# Fitting an antibody to a Bacillaceae DUF2922 protein

Oily side chains favor burial, while polar groups that lose their water need new hydrogen-bond partners. This site on a DUF2922 domain-containing protein from Bacillaceae mixes both across strand, helix and loop, so a binder faces both demands at once.

Target: MAKVLELNFQAQDGTANVSIRNPKEPIDPVQVKAAMEQIIAANVLYSTKGELTGVIGARIIDRNTQEIEL

Starting antibody Fv: VH: EVQLVESGGGVVQPGRSLRLSCAASGFSYDLFNDHWVRQAPGKGPEWVAVIGFNDGFTHSADSVKGRFTISRDNSFNTLYLQMNSLGPEDTAVYYCAREDFLFTDDGVSALLNFWGQGTLVTVSS VL: QSVLTQPPSVSGAPGQRVTISCTGSSSKDSSRDFFHWYQQLPGRAPKLLIFDNNKRPSGVPDRFSGSKSGTSASLAITGLQTEDEAYYYCQSHRRNRAYKVFGGGTKVTVL

Structure prediction before any mutation:
Amino acid sequence: MAKVLELNFQAQDGTANVSIRNPKEPIDPVQVKAAMEQIIAANVLYSTKGELTGVIGARIIDRNTQEIEL
Amino acid sequence: EVQLVESGGGVVQPGRSLRLSCAASGFSYDLFNDHWVRQAPGKGPEWVAVIGFNDGFTHSADSVKGRFTISRDNSFNTLYLQMNSLGPEDTAVYYCAREDFLFTDDGVSALLNFWGQGTLVTVSS
Amino acid sequence: QSVLTQPPSVSGAPGQRVTISCTGSSSKDSSRDFFHWYQQLPGRAPKLLIFDNNKRPSGVPDRFSGSKSGTSASLAITGLQTEDEAYYYCQSHRRNRAYKVFGGGTKVTVL
Repeated sequence: MAKVLELNFQAQDGTANVSIRNPKEPIDPVQVKAAMEQIIAANVLYSTKGELTGVIGARIIDRNTQEIEL
Repeated sequence: EVQLVESGGGVVQPGRSLRLSCAASGFSYDLFNDHWVRQAPGKGPEWVAVIGFNDGFTHSADSVKGRFTISRDNSFNTLYLQMNSLGPEDTAVYYCAREDFLFTDDGVSALLNFWGQGTLVTVSS
Repeated sequence: QSVLTQPPSVSGAPGQRVTISCTGSSSKDSSRDFFHWYQQLPGRAPKLLIFDNNKRPSGVPDRFSGSKSGTSASLAITGLQTEDEAYYYCQSHRRNRAYKVFGGGTKVTVL
């Protein structure tokens, strides 16, 4: 039911992943990349891997389940 | 609507421990840095600790390093401060504060926009 | 670590303009420092009043304004009102830094 927008960043000492629940749809890839670049430039998200340095990618995770009646 | 409510304060003897909680409600998203900020009587605020977003980043002020530990549950609904080896210098009102992110034409701003009403910790012999 | 110096008090009559200075001493790269201002009414938590030097959150009257010059910041209150009597704190933040530095506060008295 709940969708998650997962943002993947390059960081100084590895990669950092940010999960955003219930993202506003539709997801515009251009706007997502621009927002990620703004996050990097502002350096406002604190990561155990150091400063964020680049965009790796983004994906939507959409879990669906179906109950099986026994 | 959105609300932060601290609890767990009280009067304790020097050397004892205390655990503060901060309940968050009404937030529709979970992208925050969360902070504890304290204010001793008659003084300005003093930053205590931060927990970053979802990879376990934490950092604490030198005055509490090694004694205080900030944590948060995975739902972003409850923030904690474990305070060990308390001394009189730790007497203060303790606030939780949630640092929100605002996307503007100028970029991203990080704002301590949400504060609880505080919980009083008194360390007295 | 860093110290932010504010005057302990300022005063003004209703309708007047008051300013509060906030001076830092530790930053060499002033272009990376951002200053925020908080209002604290008696018995209440601090409330964000100005962010990123000169921006107002929604709901803050335009008679509150902020500015930055070098390592110093200033809050101006025009059209002073009796409900503006409070403590005002500056706070600095440098990008790359998780910690926050607060000033000692300024009491605004409305005469």

Every structure and binding outcome here is computed, not measured. Numbering runs sequentially along each chain. Antibody residues carry VH or VL; all others belong to the target. Each trial modifies the best design so far, the incumbent.

Trial 1. VH leucine 31 to methionine and VH phenylalanine 103 to valine: predicted binding is down against the incumbent. Neither the start nor this variant docks convincingly, so contacts cannot explain the drop.

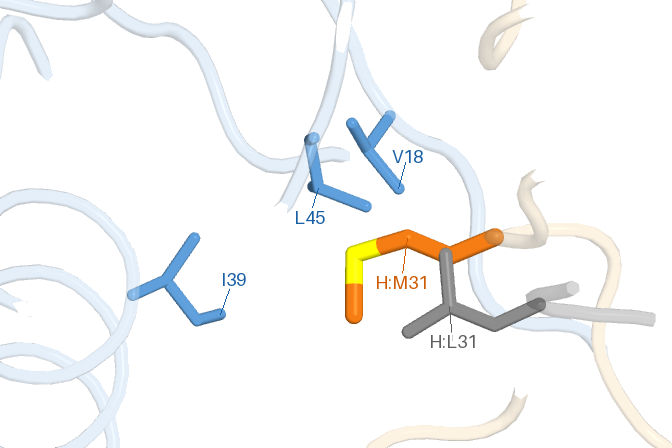
VH leucine 31 to methionine, old side chain gray and new orange, with target Val18, Ile39 and Leu45 in blue. Only one of the repeated predictions is pictured each time, with dashes for its possible hydrogen bonds; the discussion ignores those that don't recur across predictions.

Trial 2. The variant with VH phenylalanine 53 to glycine, VH phenylalanine 57 to leucine and VL alanine 98 to serine is predicted to be affinity-lowering. Its placement is also uncertain, leaving the cause open.

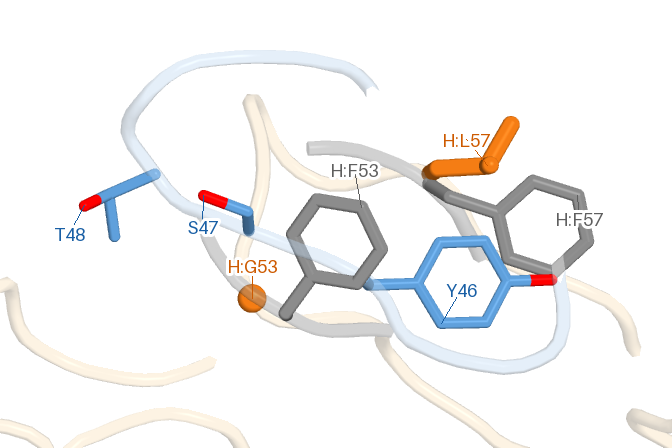
VH phenylalanine 53 to glycine and VH phenylalanine 57 to leucine near Tyr46, Ser47 and Thr48, the old binder overlaid on the new pose.

Trial 3. Our model estimates that VH tyrosine 29 to serine, VH asparagine 33 to tyrosine and VL alanine 98 to proline boost binding. A credible interface appears. VH Tyr33 rests against Leu45 and hydrogen-bonds to the Tyr46 backbone, VL Pro98 leans on Tyr46, and VH Ser29 makes no lasting contact. Tyrosine's ring and hydroxyl plausibly suit a greasy loop with available backbone, though no replacement is isolated. All three carry forward.

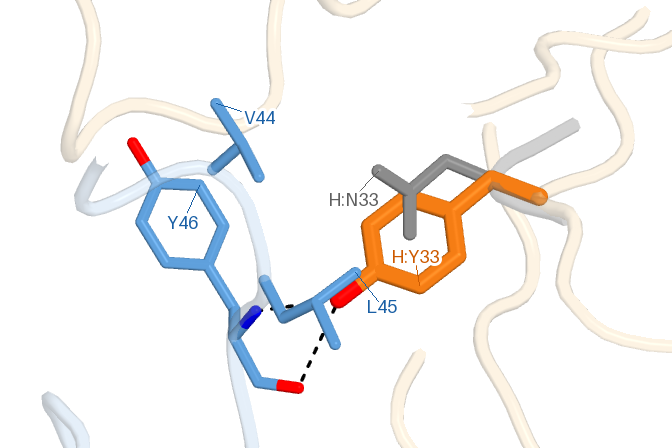
VH asparagine 33 to tyrosine beside Val44, Leu45 and Tyr46.

Trial 4. Think of VH aspartate 30 to glycine with VH phenylalanine 53 to glutamine as a large upgrade to predicted binding. Surprisingly, VH Asp30's salt bridge to Arg21 and VH Phe53's packing against Val18 and Leu45 give way to glancing contacts. Meanwhile VH Ser29 bonds to the Asn22 backbone and VH Leu31 reaches Leu45, although VL loses hydrogen bonds. Less bulk may let the VH loops settle better. This becomes the incumbent.

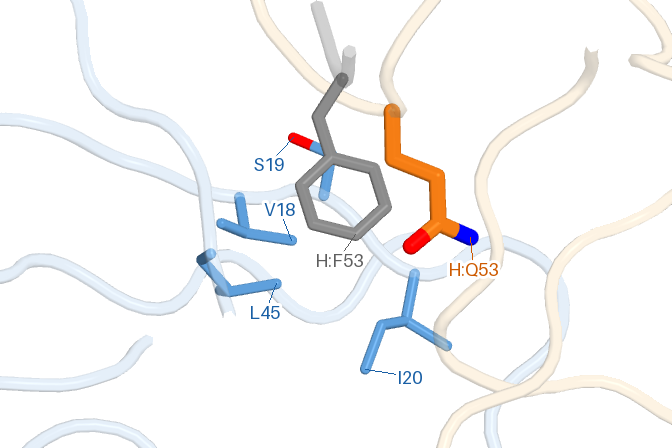
VH phenylalanine 53 to glutamine beside Val18, Ser19, Ile20 and Leu45.

Trial 5. The computed binding call for VH tyrosine 33 to arginine, VH phenylalanine 101 to leucine and VH glycine 107 to serine is a large loss. VH Arg33 bonds to the backbone of Val44 instead of Tyr46 and gives up Leu45. VH Leu101 keeps Val44 and Leu45 and adds Ile39, while VH Ser107 still grazes Gln38. Charge beside this oily patch may be costly.

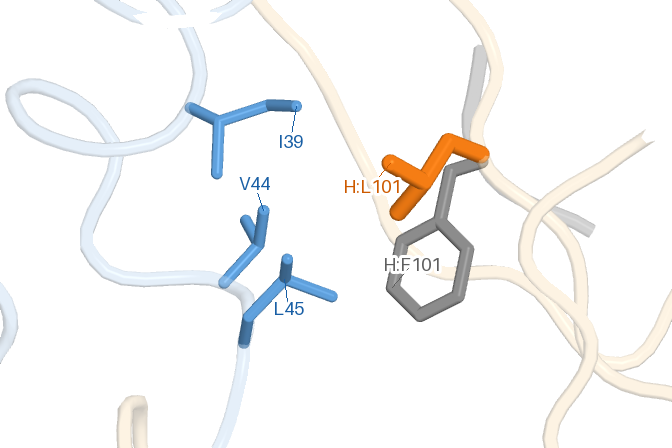
VH phenylalanine 101 to leucine beside Ile39, Val44 and Leu45.

Trial 6. Honestly, VH glycine 30 to aspartate, VH glycine 107 to valine and VL asparagine 96 to arginine look like a big step backward in predicted binding. No reliable pose remains. VL Asn96 had bonded to the Asn43 and Ser47 backbones, and three larger side chains may crowd the fit.

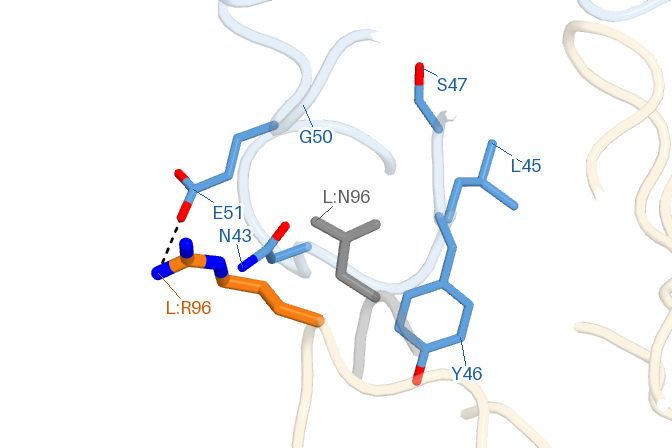
VL asparagine 96 to arginine with Asn43, Leu45, Tyr46, Ser47, Gly50 and Glu51.

Trial 7. VH tyrosine 33 to phenylalanine, VH asparagine 54 to glycine and VH aspartate 100 to glutamate: modelled binding is down. VH Phe33 keeps Leu45 but lacks the hydroxyl that bonded to the Tyr46 backbone. VH Gly54 merely brushes Val18, where asparagine packed, and VH Glu100 stays uninvolved. Either loss could outweigh new contacts between VH Asp55 and Asn17.

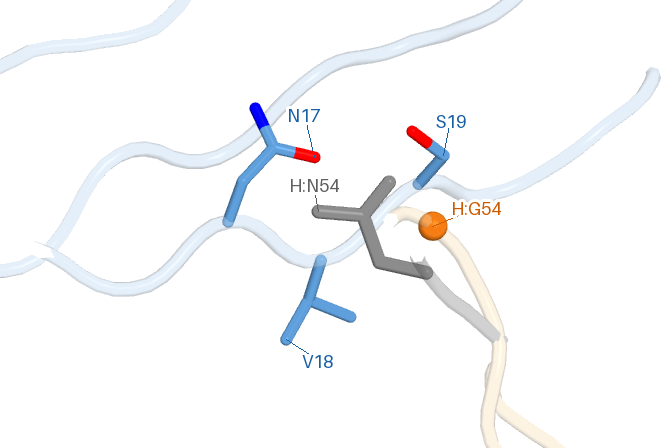
VH asparagine 54 to glycine beside Asn17, Val18 and Ser19.

Trial 8. The variant with VH asparagine 54 to glutamate and VL arginine 95 to leucine is predicted to be strongly affinity-lowering. Docking becomes uncertain. Glutamate would bring charge near Val18, and leucine cannot reproduce VL Arg95's side-chain bond to the Ala42 backbone; either might matter.

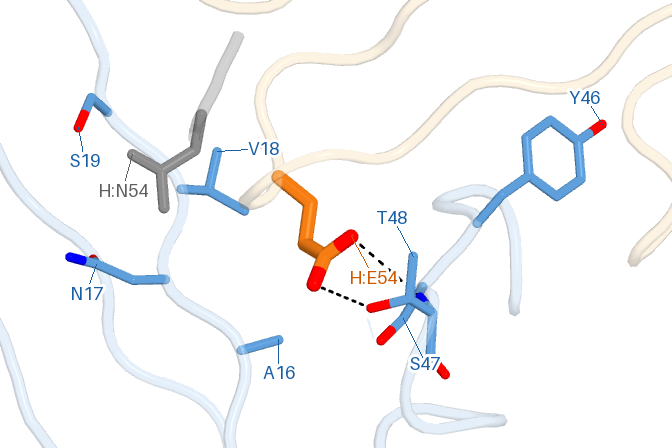
VH asparagine 54 to glutamate with Ala16 through Ser19 and Tyr46 through Thr48.

Trial 9. Our model estimates that VH serine 29 to histidine and VH phenylalanine 103 to aspartate sharply diminish binding. The complex loses its defined arrangement. VH Phe103 had covered Ala35, Gln38 and Ile39, a largely nonpolar helix face that probably suits a carboxylate poorly. VH Ser29's bond to Asn22 is also at stake.

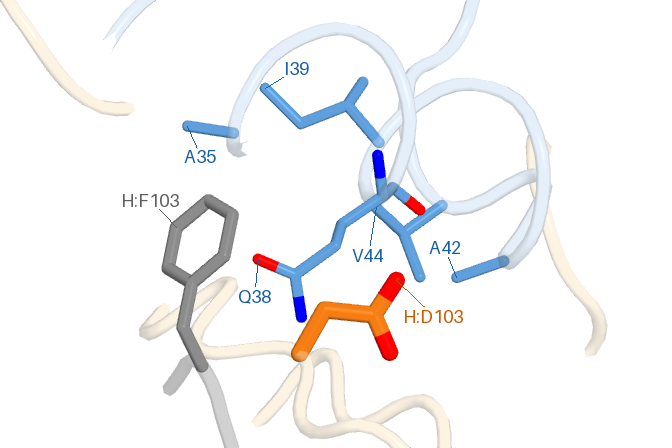
VH phenylalanine 103 to aspartate, overlaid on the earlier pose, with Ala35, Gln38, Ile39, Ala42 and Val44.

Trial 10. Think of VH phenylalanine 32 to tyrosine, VH threonine 104 to serine and VH alanine 110 to threonine as an upgrade to predicted binding. VH Thr110 reaches Val44, which alanine did not. VH Ser104 loses a hydrogen bond to Gln38, and VH Tyr32 stays off the target. Elsewhere, VH Gln53 pairs backbone to backbone with Ser19, VL Asn96 bonds to Glu51, and VH Leu31 gains Ile20 as it and VH Tyr33 leave Leu45. The benefit may lie in this overall shift. All three replacements join the incumbent.

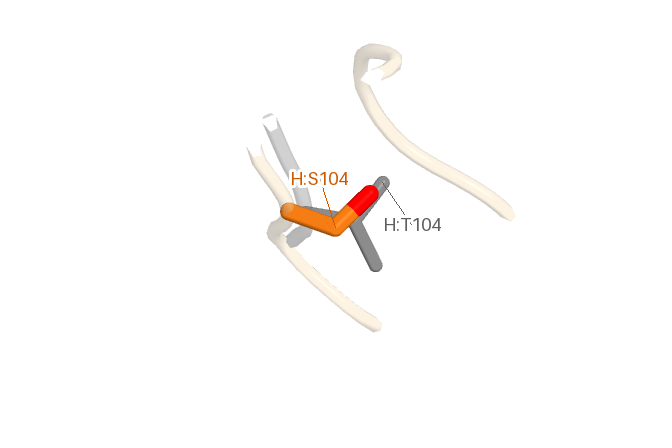
VH threonine 104 to serine, with no target residue near enough to draw.

Trial 11. The computed binding call for VH tyrosine 33 to phenylalanine, VH aspartate 55 to glycine and VL histidine 93 to tyrosine is a loss. VH Phe33 trades the Tyr46 backbone bond for packing against Leu45 and Tyr46; neither other new residue holds a contact. The Ser19 backbone pairing also goes, and new hydrogen bonds elsewhere apparently fail to compensate.

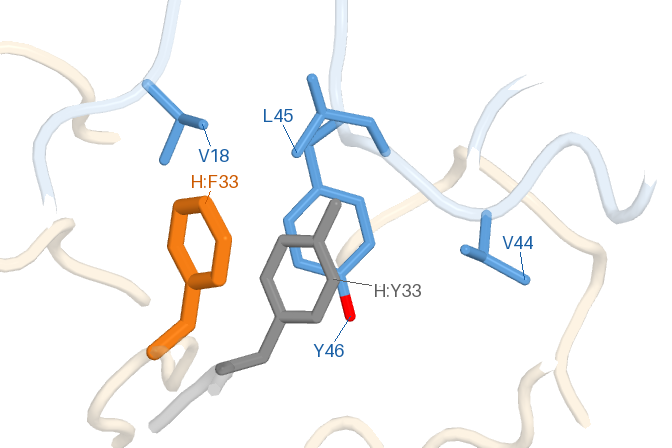
VH tyrosine 33 to phenylalanine with Val18, Val44, Leu45 and Tyr46.

Trial 12. Honestly, VH glutamine 53 to isoleucine, VH aspartate 55 to tryptophan and VH phenylalanine 57 to leucine look like a step backward in modelled binding. VH Ile53 meets Val18 but drops the Ser19 pairing, VH Trp55 finds no steady partner, and VH Leu57 keeps Tyr46. Loop position may matter more here than added hydrophobic contact.

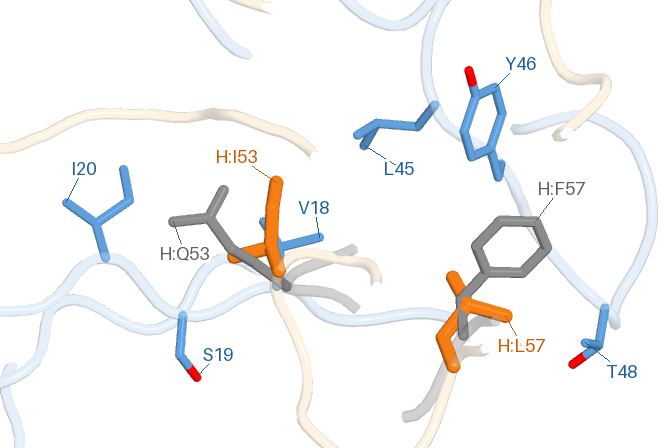
VH glutamine 53 to isoleucine and VH phenylalanine 57 to leucine with Val18, Ser19, Ile20, Leu45, Tyr46 and Thr48.

Trial 13. VH leucine 31 to lysine, VH aspartate 55 to glutamate and VH glycine 107 to aspartate: predicted binding is far down. No dependable pose emerges. VH Leu31 had nestled against Ile20 and Ile39, where lysine's charge would probably be expensive to bury. The other positions had only skimmed the target.

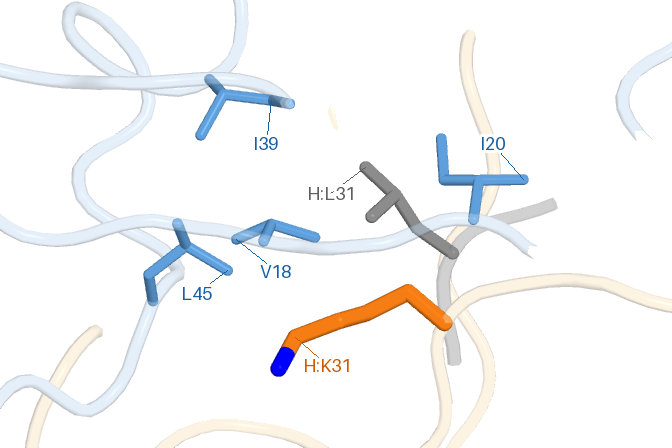
VH leucine 31 to lysine with Val18, Ile20, Ile39 and Leu45.

Trial 14. The variant with VH leucine 31 to tryptophan, VH tyrosine 33 to isoleucine and VL arginine 95 to glutamine is predicted to be strongly affinity-lowering. Its placement is unresolved. Tryptophan may overfill leucine's space, isoleucine cannot supply the bond to Tyr46, and VL Arg95's packing against Val44 may suffer.

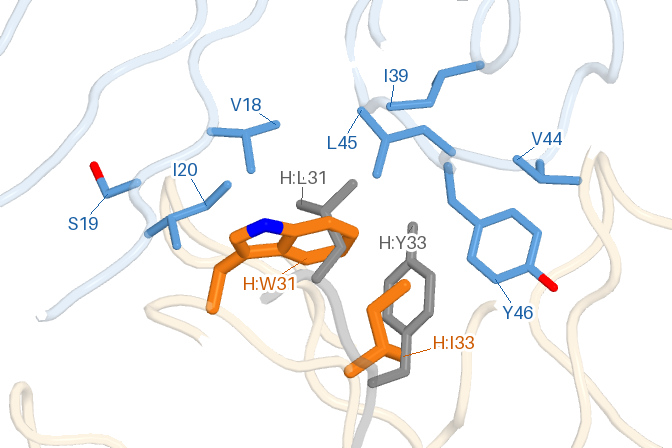
VH leucine 31 to tryptophan and VH tyrosine 33 to isoleucine, overlaid on the earlier pose near Ile20, Ile39, Leu45 and Tyr46.

Trial 15. Our model estimates that VH glycine 52 to asparagine and VH asparagine 54 to aspartate diminish binding. VH Asn52 gains only a faint touch on Tyr46, and VH Asp54 retains Val18. However, the Ser19 pairing and VH Asn74's bond to Arg21 disappear, suggesting a shift along the target strand.

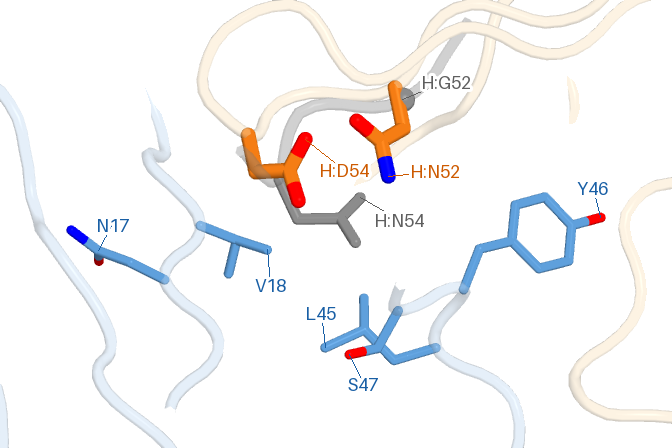
VH glycine 52 to asparagine and VH asparagine 54 to aspartate with Asn17, Val18, Leu45, Tyr46 and Ser47.

Trial 16. The computed binding call for VH glycine 107 to aspartate, VL arginine 95 to lysine and VL asparagine 96 to aspartate is a large loss. The new residues' backbones bond to Gln38 or Tyr46, but VL Asp96 gives up Asn43 and Glu51, and the Ser19 pairing breaks. Repulsion from Glu51 is plausible, though the contacts hardly explain so large a fall.

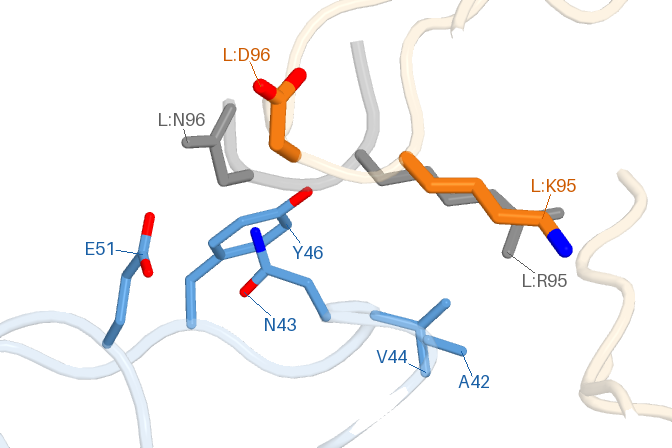
VL arginine 95 to lysine and VL asparagine 96 to aspartate with Ala42, Asn43, Val44, Tyr46 and Glu51.

Trial 17. Honestly, VH leucine 31 to tyrosine, VH phenylalanine 57 to isoleucine and VH phenylalanine 101 to methionine look like a major setback for predicted binding. The antibody no longer docks reliably. The originals covered Ile20, Ile39 and Val44 through Tyr46; since the replacements remain largely hydrophobic, shape probably matters too.

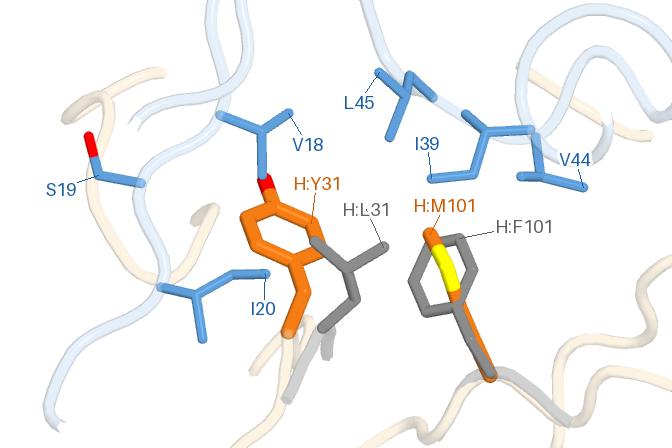
VH leucine 31 to tyrosine and VH phenylalanine 101 to methionine near Ile20, Ile39, Val44 and Leu45.

Trial 18. VH glycine 30 to serine, VH leucine 31 to phenylalanine and VH tyrosine 33 to aspartate: expected binding is sharply down. Without a trustworthy pose, we can only suspect crowding near Ile20 and Ile39, or loss of tyrosine's reach to the Tyr46 backbone.

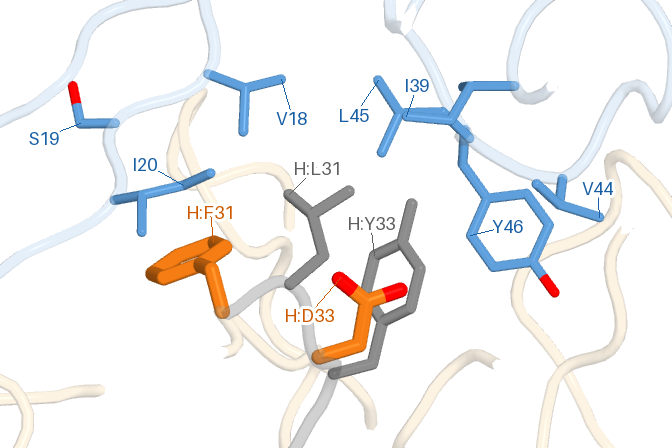
VH leucine 31 to phenylalanine and VH tyrosine 33 to aspartate, overlaid on the earlier pose near Ile20, Ile39, Leu45 and Tyr46.

The best design comes from trial 10 and includes the replacements from trials 3 and 4. It is predicted to bind far better than the start, with moderate confidence in its interface.

Final design: VH: EVQLVESGGGVVQPGRSLRLSCAASGFSSGLYYDHWVRQAPGKGPEWVAVIGQNDGFTHSADSVKGRFTISRDNSFNTLYLQMNSLGPEDTAVYYCAREDFLFSDDGVSTLLNFWGQGTLVTVSS VL: QSVLTQPPSVSGAPGQRVTISCTGSSSKDSSRDFFHWYQQLPGRAPKLLIFDNNKRPSGVPDRFSGSKSGTSASLAITGLQTEDEAYYYCQSHRRNRPYKVFGGGTKVTVL

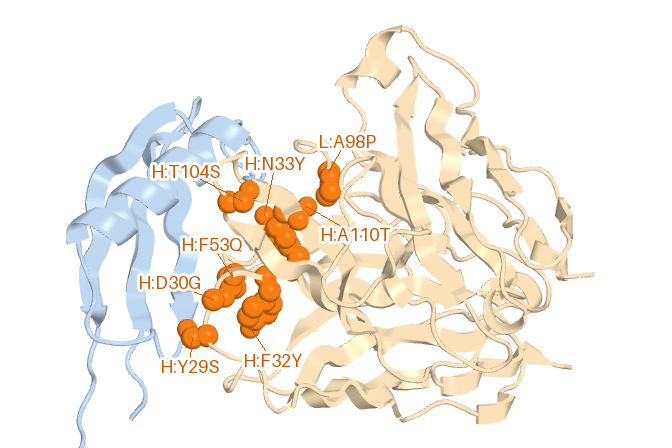
The final complex, target pale blue and binder pale orange, with side chains changed from the start as orange spheres.

The predictions favor well-fitted nonpolar side chains at the center: VH Leu31 against Ile20 and Ile39, VH Phe101 against Val44 and Leu45, and VH Phe103 on the helix. VH Val108, VH Thr110 and VL Arg95 surround Val44, while VH Phe57 and VL Pro98 meet Tyr46.

Around that center, they favor neutral hydrogen-bonding partners: VH Ser29 for the Arg21 and Asn22 backbones, VH Tyr33 for the Tyr46 backbone, and VL Asn96 for Glu51. They also favor a small VH Gly30 and a loop shape that lets VH Gln53's backbone pair with Ser19.

Because replacements come in groups, individual warnings are inferences. Still, the predictions argue against charge on the hydrophobic patch, aromatic bulk in place of VH Leu31, enlarging VH Gly107, and removing VH Tyr33's hydroxyl.